# Mutating a nanobody against PqqD

The target is coenzyme PQQ synthesis protein D (PqqD) from Eubacteriales.

Target sequence: MREAKYKMFYAAGNYWIMSCDSSDEQYMTPIIINETGAVIWKYLSECNSLNETAQRLSDFYGITIEDAKADVSLFTDSLRKYGIKYI

Starting nanobody, numbered sequentially rather than by an antibody scheme: DVQLVESGGGLVQPGGSLRLSCAASGRSLILHDVGWFRQAPGKAREFVVAINSDGSTKDAVSLEGRFTISRDNAKNTVYLQINSLRPEDTAVYYCASVDNFFPTVLVDEEEYDYWGQGTLVTVSS

Modelled complex:
């Protein structure tokens, strides 16, 4: 796995994403994601490609590979609105 | 794209119950938030109840728990159960959905991307 800029952890009944870098240029307020987001984050972190990520998501939820690919893309787009660039 | 079709509306008496359905096609709702909204004659559309992909729900407090949402992912369908119907519940009911990866249940209509055409519920006086 490539060097992580962000980490996810579970605390107080929530899944949190926060920056591993505390510099002012990359500061972000930690954000909370739901369980669906957490599953996608986990697979993104574990897999070597977006296709592999989508396949695991497809298998886990019983959805088509096309739907899973769309969900992965929408998830990463959503994170970008908070300044989170995956990788 | 997802297409949403509401059904189950009709004329009911006060105190009665009704179940509305929101059937989706084109895409699975399993990872979507789904909300019900309603618009009474001459009024703005208002939030009723929503369910996120994790099963968390939120309802409008003013409706006093009379509206319950559930989902059946195998049928790609979401239901709205309306109990203790009152004449003021007369409205067109809309189902809406959106991708949401955050725990907040979305209550504002501008947050929802996909909308059905609505189904009319009339509660007699």
């Amino acid at each position: 796995m490539r060097e992580a800029k962000y980490k996810m952890f579970y605390a107080a009944g929530n899944y949190w994403i926060m920056s591993c870098d505390s510099s002012d240029e990359q500061y972000m307020t930690p954000i909370i994601i739901n369980e669906t987001g957490a599953v996608i984050w986990k697979y993104l972190s574990e897999c070597n490609s977006l296709n592999e990520t989508a396949q695991r998501l497809s298998d886990f939820y019983g959805i088509t590979i096309e739907d899973a690919k769309a969900d992965v893309s929408l998830f990463t787009d959503s994170l970008r609105k908070y300044g989170i660039k995956y990788i | 794209d997802v297409q949403l079709v509401e059904s189950g509306g009709g004329l009911v008496q006060p105190g009665g119950s009704l179940r509305l359905s929101c059937a989706a096609s084109g895409r699975s709702l399993i990872l979507h938030d789904v909300g019900w909204f309603r618009q009474a004659p001459g009024k703005a559309r208002e939030f009723v109840v929503a369910i996120n992909s994790d099963g968390s729900t939120k309802d409008a407090v003013s409706l006093e728990g009379r509206f319950t949402i559930s989902r059946d992912n195998a049928k790609n369908t979401v239901y709205l159960q309306i109990n203790s119907l009152r004449p003021e519940d007369t409205a067109v009911y809309y189902c809406a959905s959106v991708d949401n990866f955050f725990p907040t249940v979305l209550v504002d209509e501008e947050e929802y991307d996909y909308w059905g055409q609505g189904t009319l519920v009339t509660v007699s006086s």

None of these binders was made or assayed, so every structure and binding effect described here is a prediction.

1. The first round made F101G and F102Y in CDR3. Binder Phe101 lay against target Thr36, Gly37, Ile40, Leu74 and Phe75, with a backbone hydrogen bond to Asn34, while binder Phe102 met target Ile33, Ser78 and Tyr82. The variant ranked far worse than the starting design, which remained the baseline. It could not be placed reliably on the target. Glycine probably left a largely nonpolar pocket empty, though the tyrosine may have contributed.

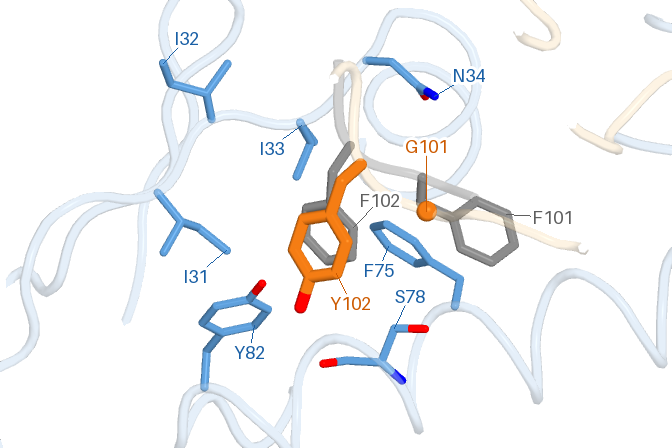
F101G and F102Y laid onto the earlier pose near target Ile33, Asn34, Phe75 and Tyr82, with old side chains gray, new ones orange and target residues blue. These views use one predicted model apiece and draw its polar contacts as dashes; the text counts only contacts that most of the models share.

2. I30S and L31F altered CDR1, where both old residues touched target Tyr61 and binder Leu31 also reached target Thr36 and Asp71. The pair came out behind in the prediction and was dropped. The pose was uncertain. Serine may have given up useful nonpolar contact with the tyrosine ring, but its effect could not be separated from that of the phenylalanine.

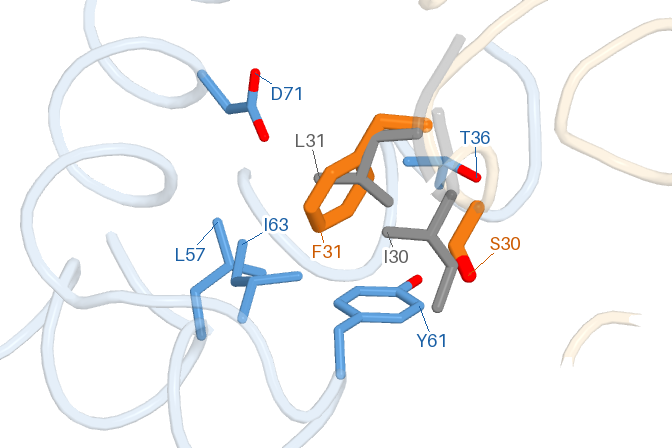
I30S and L31F with target Thr36, Leu57, Tyr61 and Asp71.

3. S53L replaced a CDR2 serine that hydrogen-bonded to target Thr36, and F102H replaced the ring beside target Ile33, Ser78 and Tyr82. A large predicted loss followed, leaving the baseline unchanged. No dependable pose emerged. Leucine cannot make the serine's side-chain hydrogen bond and histidine is more polar than phenylalanine, so either could have been responsible.

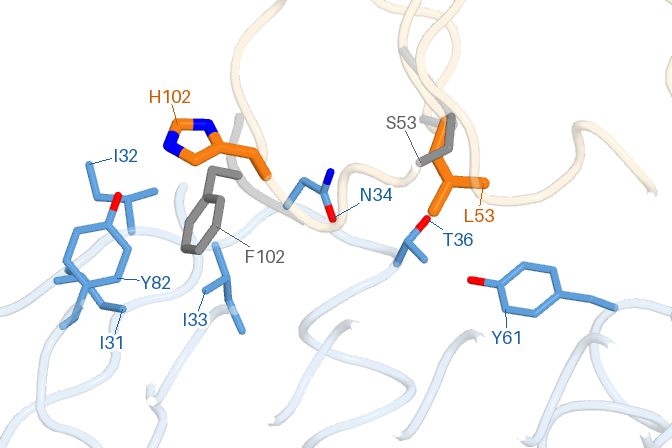
S53L and F102H laid onto the earlier pose near target Ile33, Thr36 and Tyr82.

4. L31F was paired with S56K. Binder Leu31 touched target Thr36, Tyr61 and Asp71, whereas Ser56 in CDR2 had no lasting contact with the target. This design ranked far better and became the baseline. Binder Phe31 kept the leucine's partners and reached target Ile40 and Leu57 too, while binder Ser53 settled against target Thr36 and binder Phe101 drew away from it. The ring may have filled the nonpolar patch more fully. Binder Lys56 made no stable contact, but its charge could have favored this acidic target surface from a distance.

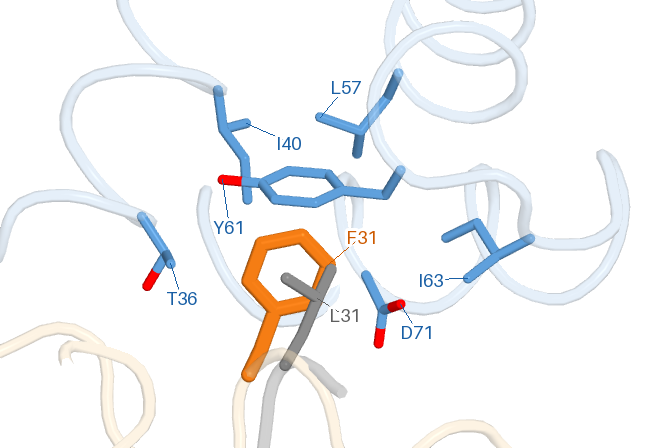
L31F among target Thr36, Ile40, Leu57, Tyr61 and Asp71.

5. Next came R27K, S28V and D99L. Binder Arg27 formed a salt bridge with target Asp71, binder Ser28 grazed target Ile63 and Asp67, and binder Asp99 sat near the like charge of target Asp71. The variant ranked worse and was set aside. Binder Lys27 kept the bridge, Val28 met target Ile63, and Leu99 rested on target Asp71 and Leu74. However, binder Phe31 lost target Ile40, Leu57 and Asp71, which may have outweighed the removal of the charge repulsion.

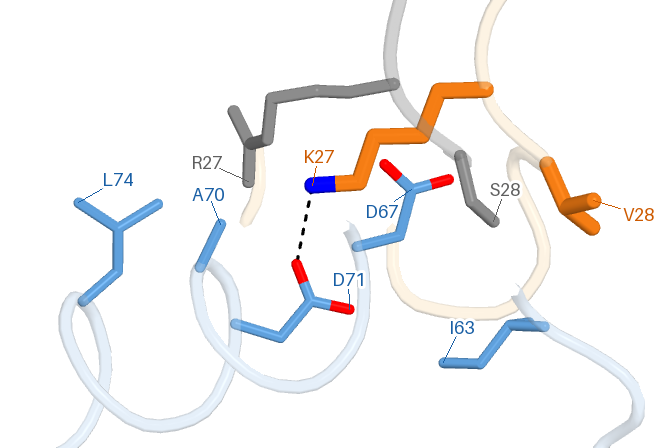
R27K and S28V near target Ile63, Asp67 and Asp71.

6. F31R and D54N were tried together. Binder Phe31 occupied the patch around target Ile40, Leu57 and Tyr61, and binder Asp54 hydrogen-bonded to the backbone of target Glu35, close to that residue's negative side chain. The result came out far behind, and neither mutation was kept. Its placement was unreliable. A charged arginine probably suited the nonpolar patch poorly, obscuring whatever the asparagine did.

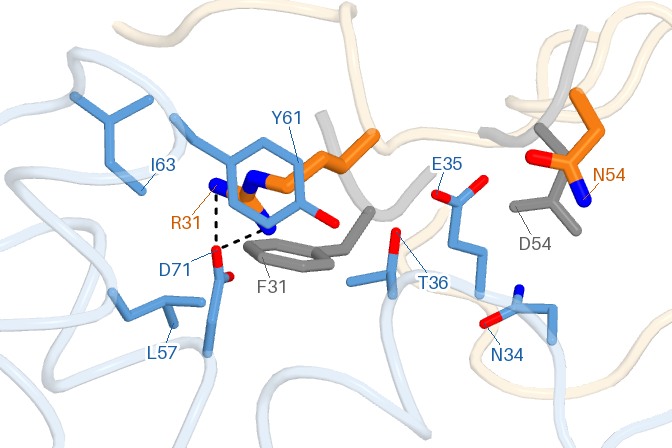
F31R and D54N with target Glu35, Thr36, Leu57 and Tyr61.

7. This round combined G26R, F31L and D99V. Binder Gly26 only brushed target Asp67, binder Phe31 spanned target Thr36, Ile40, Leu57, Tyr61 and Asp71, and binder Asp99 still lay near target Asp71. The combination gave a predicted gain and became the baseline, carrying S56K with it. The restored Leu31 gave up target Ile40 and Leu57, Val99 made only slight contact, and Arg26 held no partner. Binder Arg27, however, now bridged to target Asp67 as well as Asp71, and binder Phe101 regained target Thr36. Removing a negative charge and adding a positive one plausibly suited the acidic patch, though no single mutation could be credited.

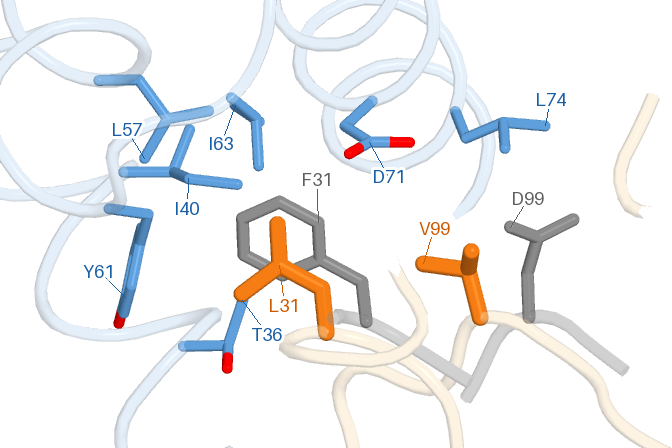
F31L and D99V with target Thr36, Tyr61, Asp71 and Leu74.

8. S53L, F101T and F102Y changed the binder's hydrogen-bond partner for target Thr36, its ring in the pocket by target Ile40 and Phe75, and its ring by target Ile33 and Tyr82. The prediction put this variant far behind, so the baseline stood. No trustworthy pose was found. Threonine was probably too small and polar for the pocket, although the other two mutations had also appeared in earlier large losses.

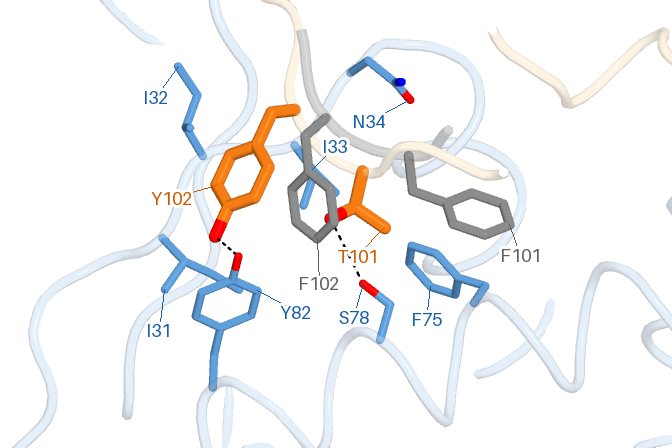
F101T and F102Y near target Ile33, Asn34, Phe75 and Tyr82.

9. F101I and F102N replaced both CDR3 rings, the first lying among target Gly37, Ile40, Leu74 and Phe75 and the second against target Ile33, Ser78 and Tyr82. The ranking was essentially unchanged, and the baseline was retained. The binder shifted: its Ile101 kept the backbone bond to target Asn34 but now met Phe75, Ser78 and Tyr82, while its Asn102 made little contact. Binder Ser28 and Ile30 gained hydrogen bonds to target Asp71 and Thr36, respectively. Isoleucine apparently took over part of the second ring's site, and the rearrangement may have offset the missing rings.

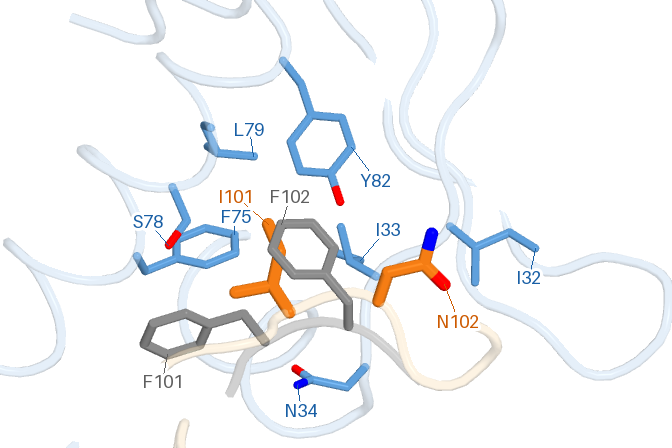
F101I and F102N with target Asn34, Phe75, Ser78 and Tyr82.

10. F101I returned with R27K and P103R. Binder Phe101 filled its pocket, binder Arg27 bridged target Asp67 and Asp71, and binder Pro103 lay on target Ile32 and Ile33. A predicted loss resulted, and the variant was discarded. Binder Ile101 moved toward target Ser78 and Leu79, and binder Arg103 hydrogen-bonded to target Asn14. Meanwhile binder Lys27 made no salt bridge, Phe102 left target Ile33 and Ser78, and Leu31 left target Tyr61. The new contacts seemingly did not repay these losses.

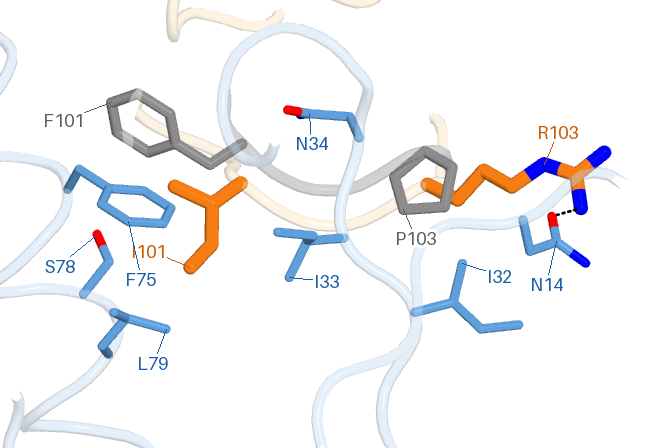
F101I and P103R with target Asn14, Ile32, Phe75 and Leu79.

11. R27S, S28H and F101S replaced the binder arginine paired with target Asp67 and Asp71, the serine skimming target Ile63, and the ring beside target Ile40 and Phe75. This design ranked far worse and was not kept. The model could not settle on a pose. Losing the positive charge and the pocket-filling ring at once was the likely cause.

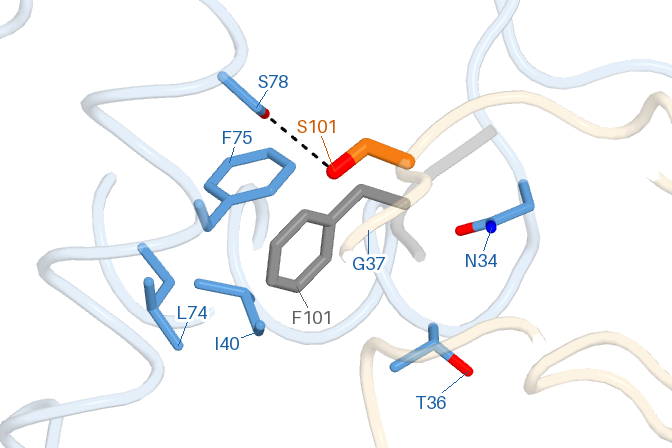
F101S with target Thr36, Gly37, Ile40, Leu74 and Phe75.

12. The same positions received R27K, S28V and F101A, again replacing the binder's link to target Asp67 and Asp71, its light touch on Ile63 and its ring in the pocket. The predicted loss was large, and the baseline held. Binder Ala101 kept the backbone bond to target Asn34, but of the pocket residues it reached only Phe75. Binder Lys27 and Val28 made little or no contact, although Arg26 picked up a salt bridge to target Asp67. Neither that bridge nor the backbone bond seemed able to compensate for an underfilled pocket.

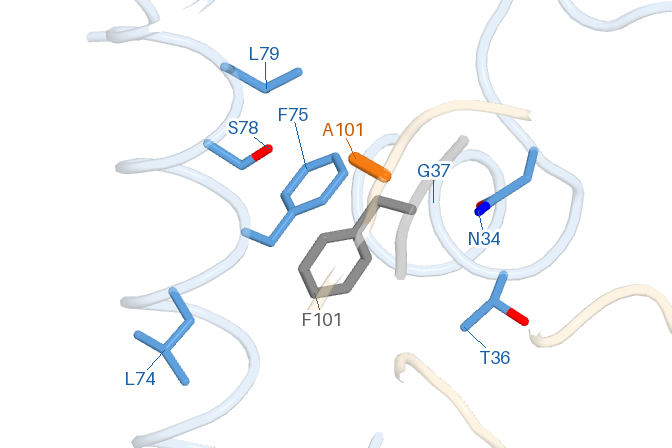
F101A with target Asn34, Gly37, Leu74 and Phe75.

13. D54E lengthened the binder residue bonded to the backbone of target Glu35, and F101Y added a hydroxyl to the ring lying against target Ile40, Leu74 and Phe75. The pair ranked far worse and was dropped. Both positions kept their main interactions, and binder Tyr101 even added a hydrogen bond to the backbone of target Asp71. The contacts therefore did not explain the loss. Burying a hydroxyl, or extending an acid near target Glu35, may have been costly.

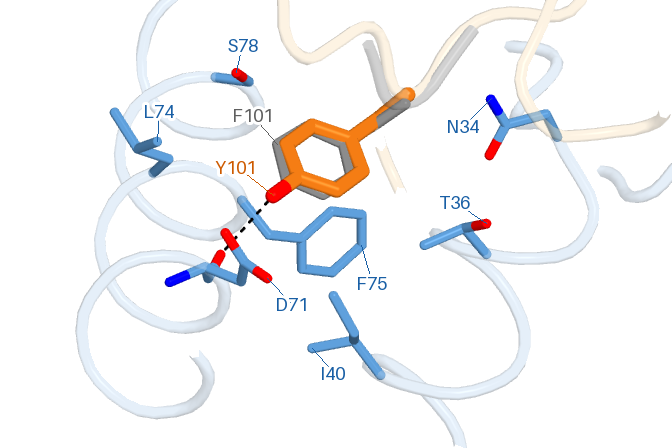
F101Y with target Thr36, Ile40, Asp71, Leu74 and Phe75.

14. S53N and F101Q put amides in place of the binder serine bonded to target Thr36 and the ring in the neighboring pocket. The variant came out far behind and went no further. Binder Gln101 reached most of the pocket and bonded to the backbone of target Asp71, but Asn53 lost the serine's hydrogen bond and Asp54 lost its bond to target Glu35. A polar group among nonpolar residues and a loosened CDR2 could both have contributed.

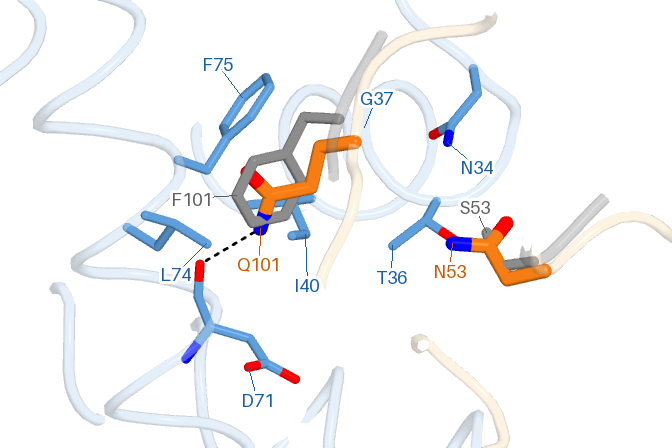
S53N and F101Q with target Asn34, Thr36, Ile40 and Phe75.

15. I30S and L31F were repeated on the newer baseline, where binder Ile30 and Leu31 both touched target Tyr61 and the leucine also met target Thr36 and Asp71. This time they ranked far worse, and again they were rejected. Binder Ser30 had no lasting contact, Phe31 retained only target Tyr61, and Asp54 lost its bond to target Glu35. Since Phe31 had been compatible with a gain while Ile30 was present, the isoleucine may have helped seat the loop.

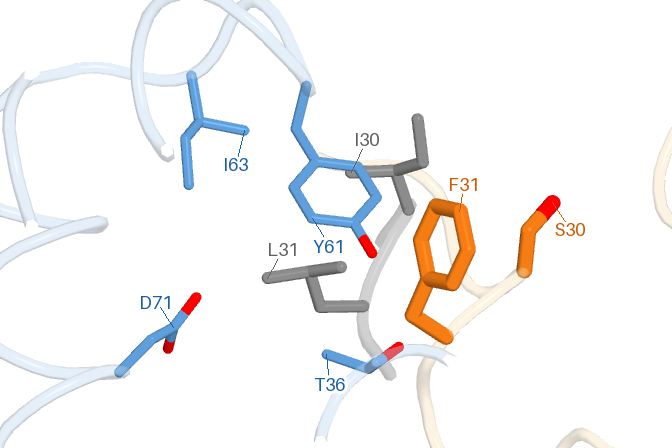
I30S and L31F near target Thr36, Tyr61, Ile63 and Asp71.

16. L31F was combined with P103N and V107T. Binder Leu31 touched target Thr36, Tyr61 and Asp71, binder Pro103 lay on target Ile32 and Ile33, and binder Val107 had no regular partner. The design came out behind, so the baseline stayed. Binder Phe31 added target Leu57 and Ile63, Asn103 hydrogen-bonded to target Asn14 and Ile32 but left Ile33, and Thr107 remained clear of the target. The contacts gave no clear reason for the loss, though proline may have usefully stiffened CDR3.

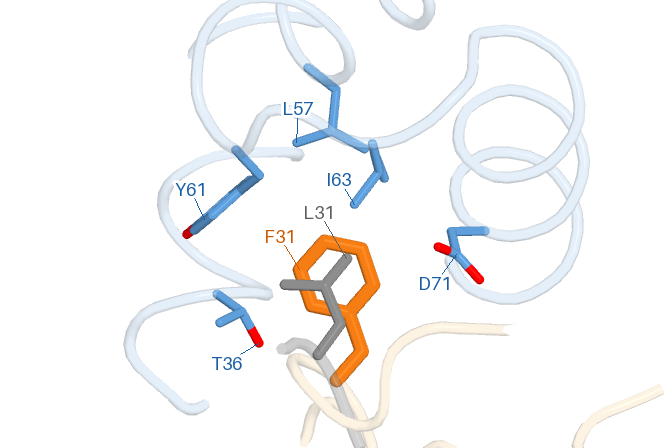
L31F with target Thr36, Leu57, Tyr61, Ile63 and Asp71.

17. S53I and F101W enlarged the binder serine bonded to target Thr36 and the ring sitting by target Gly37, Ile40 and Phe75. The outcome was a large predicted loss, and neither was adopted. Binder Ile53 touched target Asn34 and Thr36 without a hydrogen bond, while Trp101 bonded to target Ser78 but lost Gly37. Binder Asp54 lost its bond to target Glu35, and Phe102 lost target Ser78. The added bulk may have pushed these neighbors out of position.

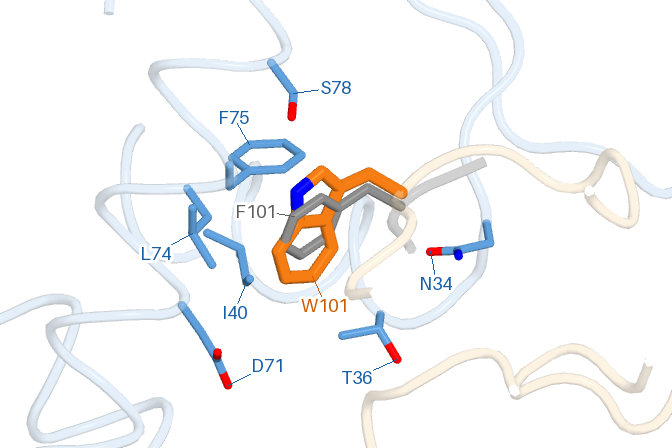
F101W with target Thr36, Ile40, Leu74, Phe75 and Ser78.

18. R27M and V99H replaced the binder arginine bridging target Asp67 and Asp71 and the valine lightly touching target Asp71 and Leu74. The variant ranked far worse and was not kept. Binder His99 hydrogen-bonded to target Asp71 and rested on Leu74, but binder Met27 merely brushed target Asp67. Methionine has length without charge, so the missing salt bridges were the likeliest explanation.

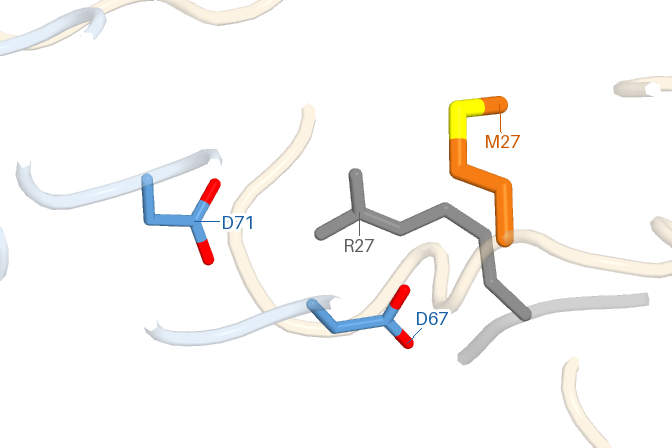
R27M beside target Asp67 and Asp71.

The best design was the baseline from round 7, which differed from the start by G26R, S56K and D99V. It ranked far better than the starting nanobody, with a moderately confident predicted interface.

Final sequence: DVQLVESGGGLVQPGGSLRLSCAASRRSLILHDVGWFRQAPGKAREFVVAINSDGKTKDAVSLEGRFTISRDNAKNTVYLQINSLRPEDTAVYYCASVVNFFPTVLVDEEEYDYWGQGTLVTVSS

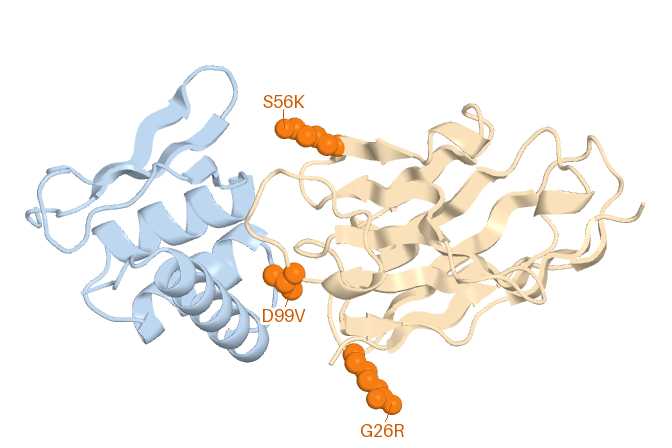
The final complex, with the target pale blue, the binder pale orange and the side chains that differ from the start as orange spheres.

Every round changed several residues, so the preferences at single positions remained inferences. The predictions favored a hydrophobic side chain at binder position 101, in the pocket formed by target Thr36, Gly37, Ile40, Leu74 and Phe75, anchored by a backbone bond to Asn34. Phenylalanine suited it, and isoleucine held level only in a shifted pose alongside Asn102. Variants with small, polar or larger residues at 101 all ranked far worse. Binder Phe102 and Pro103 covered the adjoining surface at target Ile32, Ile33, Ser78 and Tyr82.

Around target Tyr61, the predictions favored nonpolar residues: isoleucine at binder position 30 and leucine or phenylalanine at 31. In CDR2 they favored keeping the short Ser53 and Asp54, which hydrogen-bonded to target Thr36 and the backbone of Glu35. Near target Asp67 and Asp71, they favored arginine at binder position 27, an uncharged valine at 99 and a more positive binder overall, even though the added Arg26 and Lys56 made no lasting contacts. The changes to avoid were those that emptied the pocket, put polar groups in the nonpolar patches or removed Arg27, since new hydrogen bonds elsewhere did not turn any of them into a predicted gain.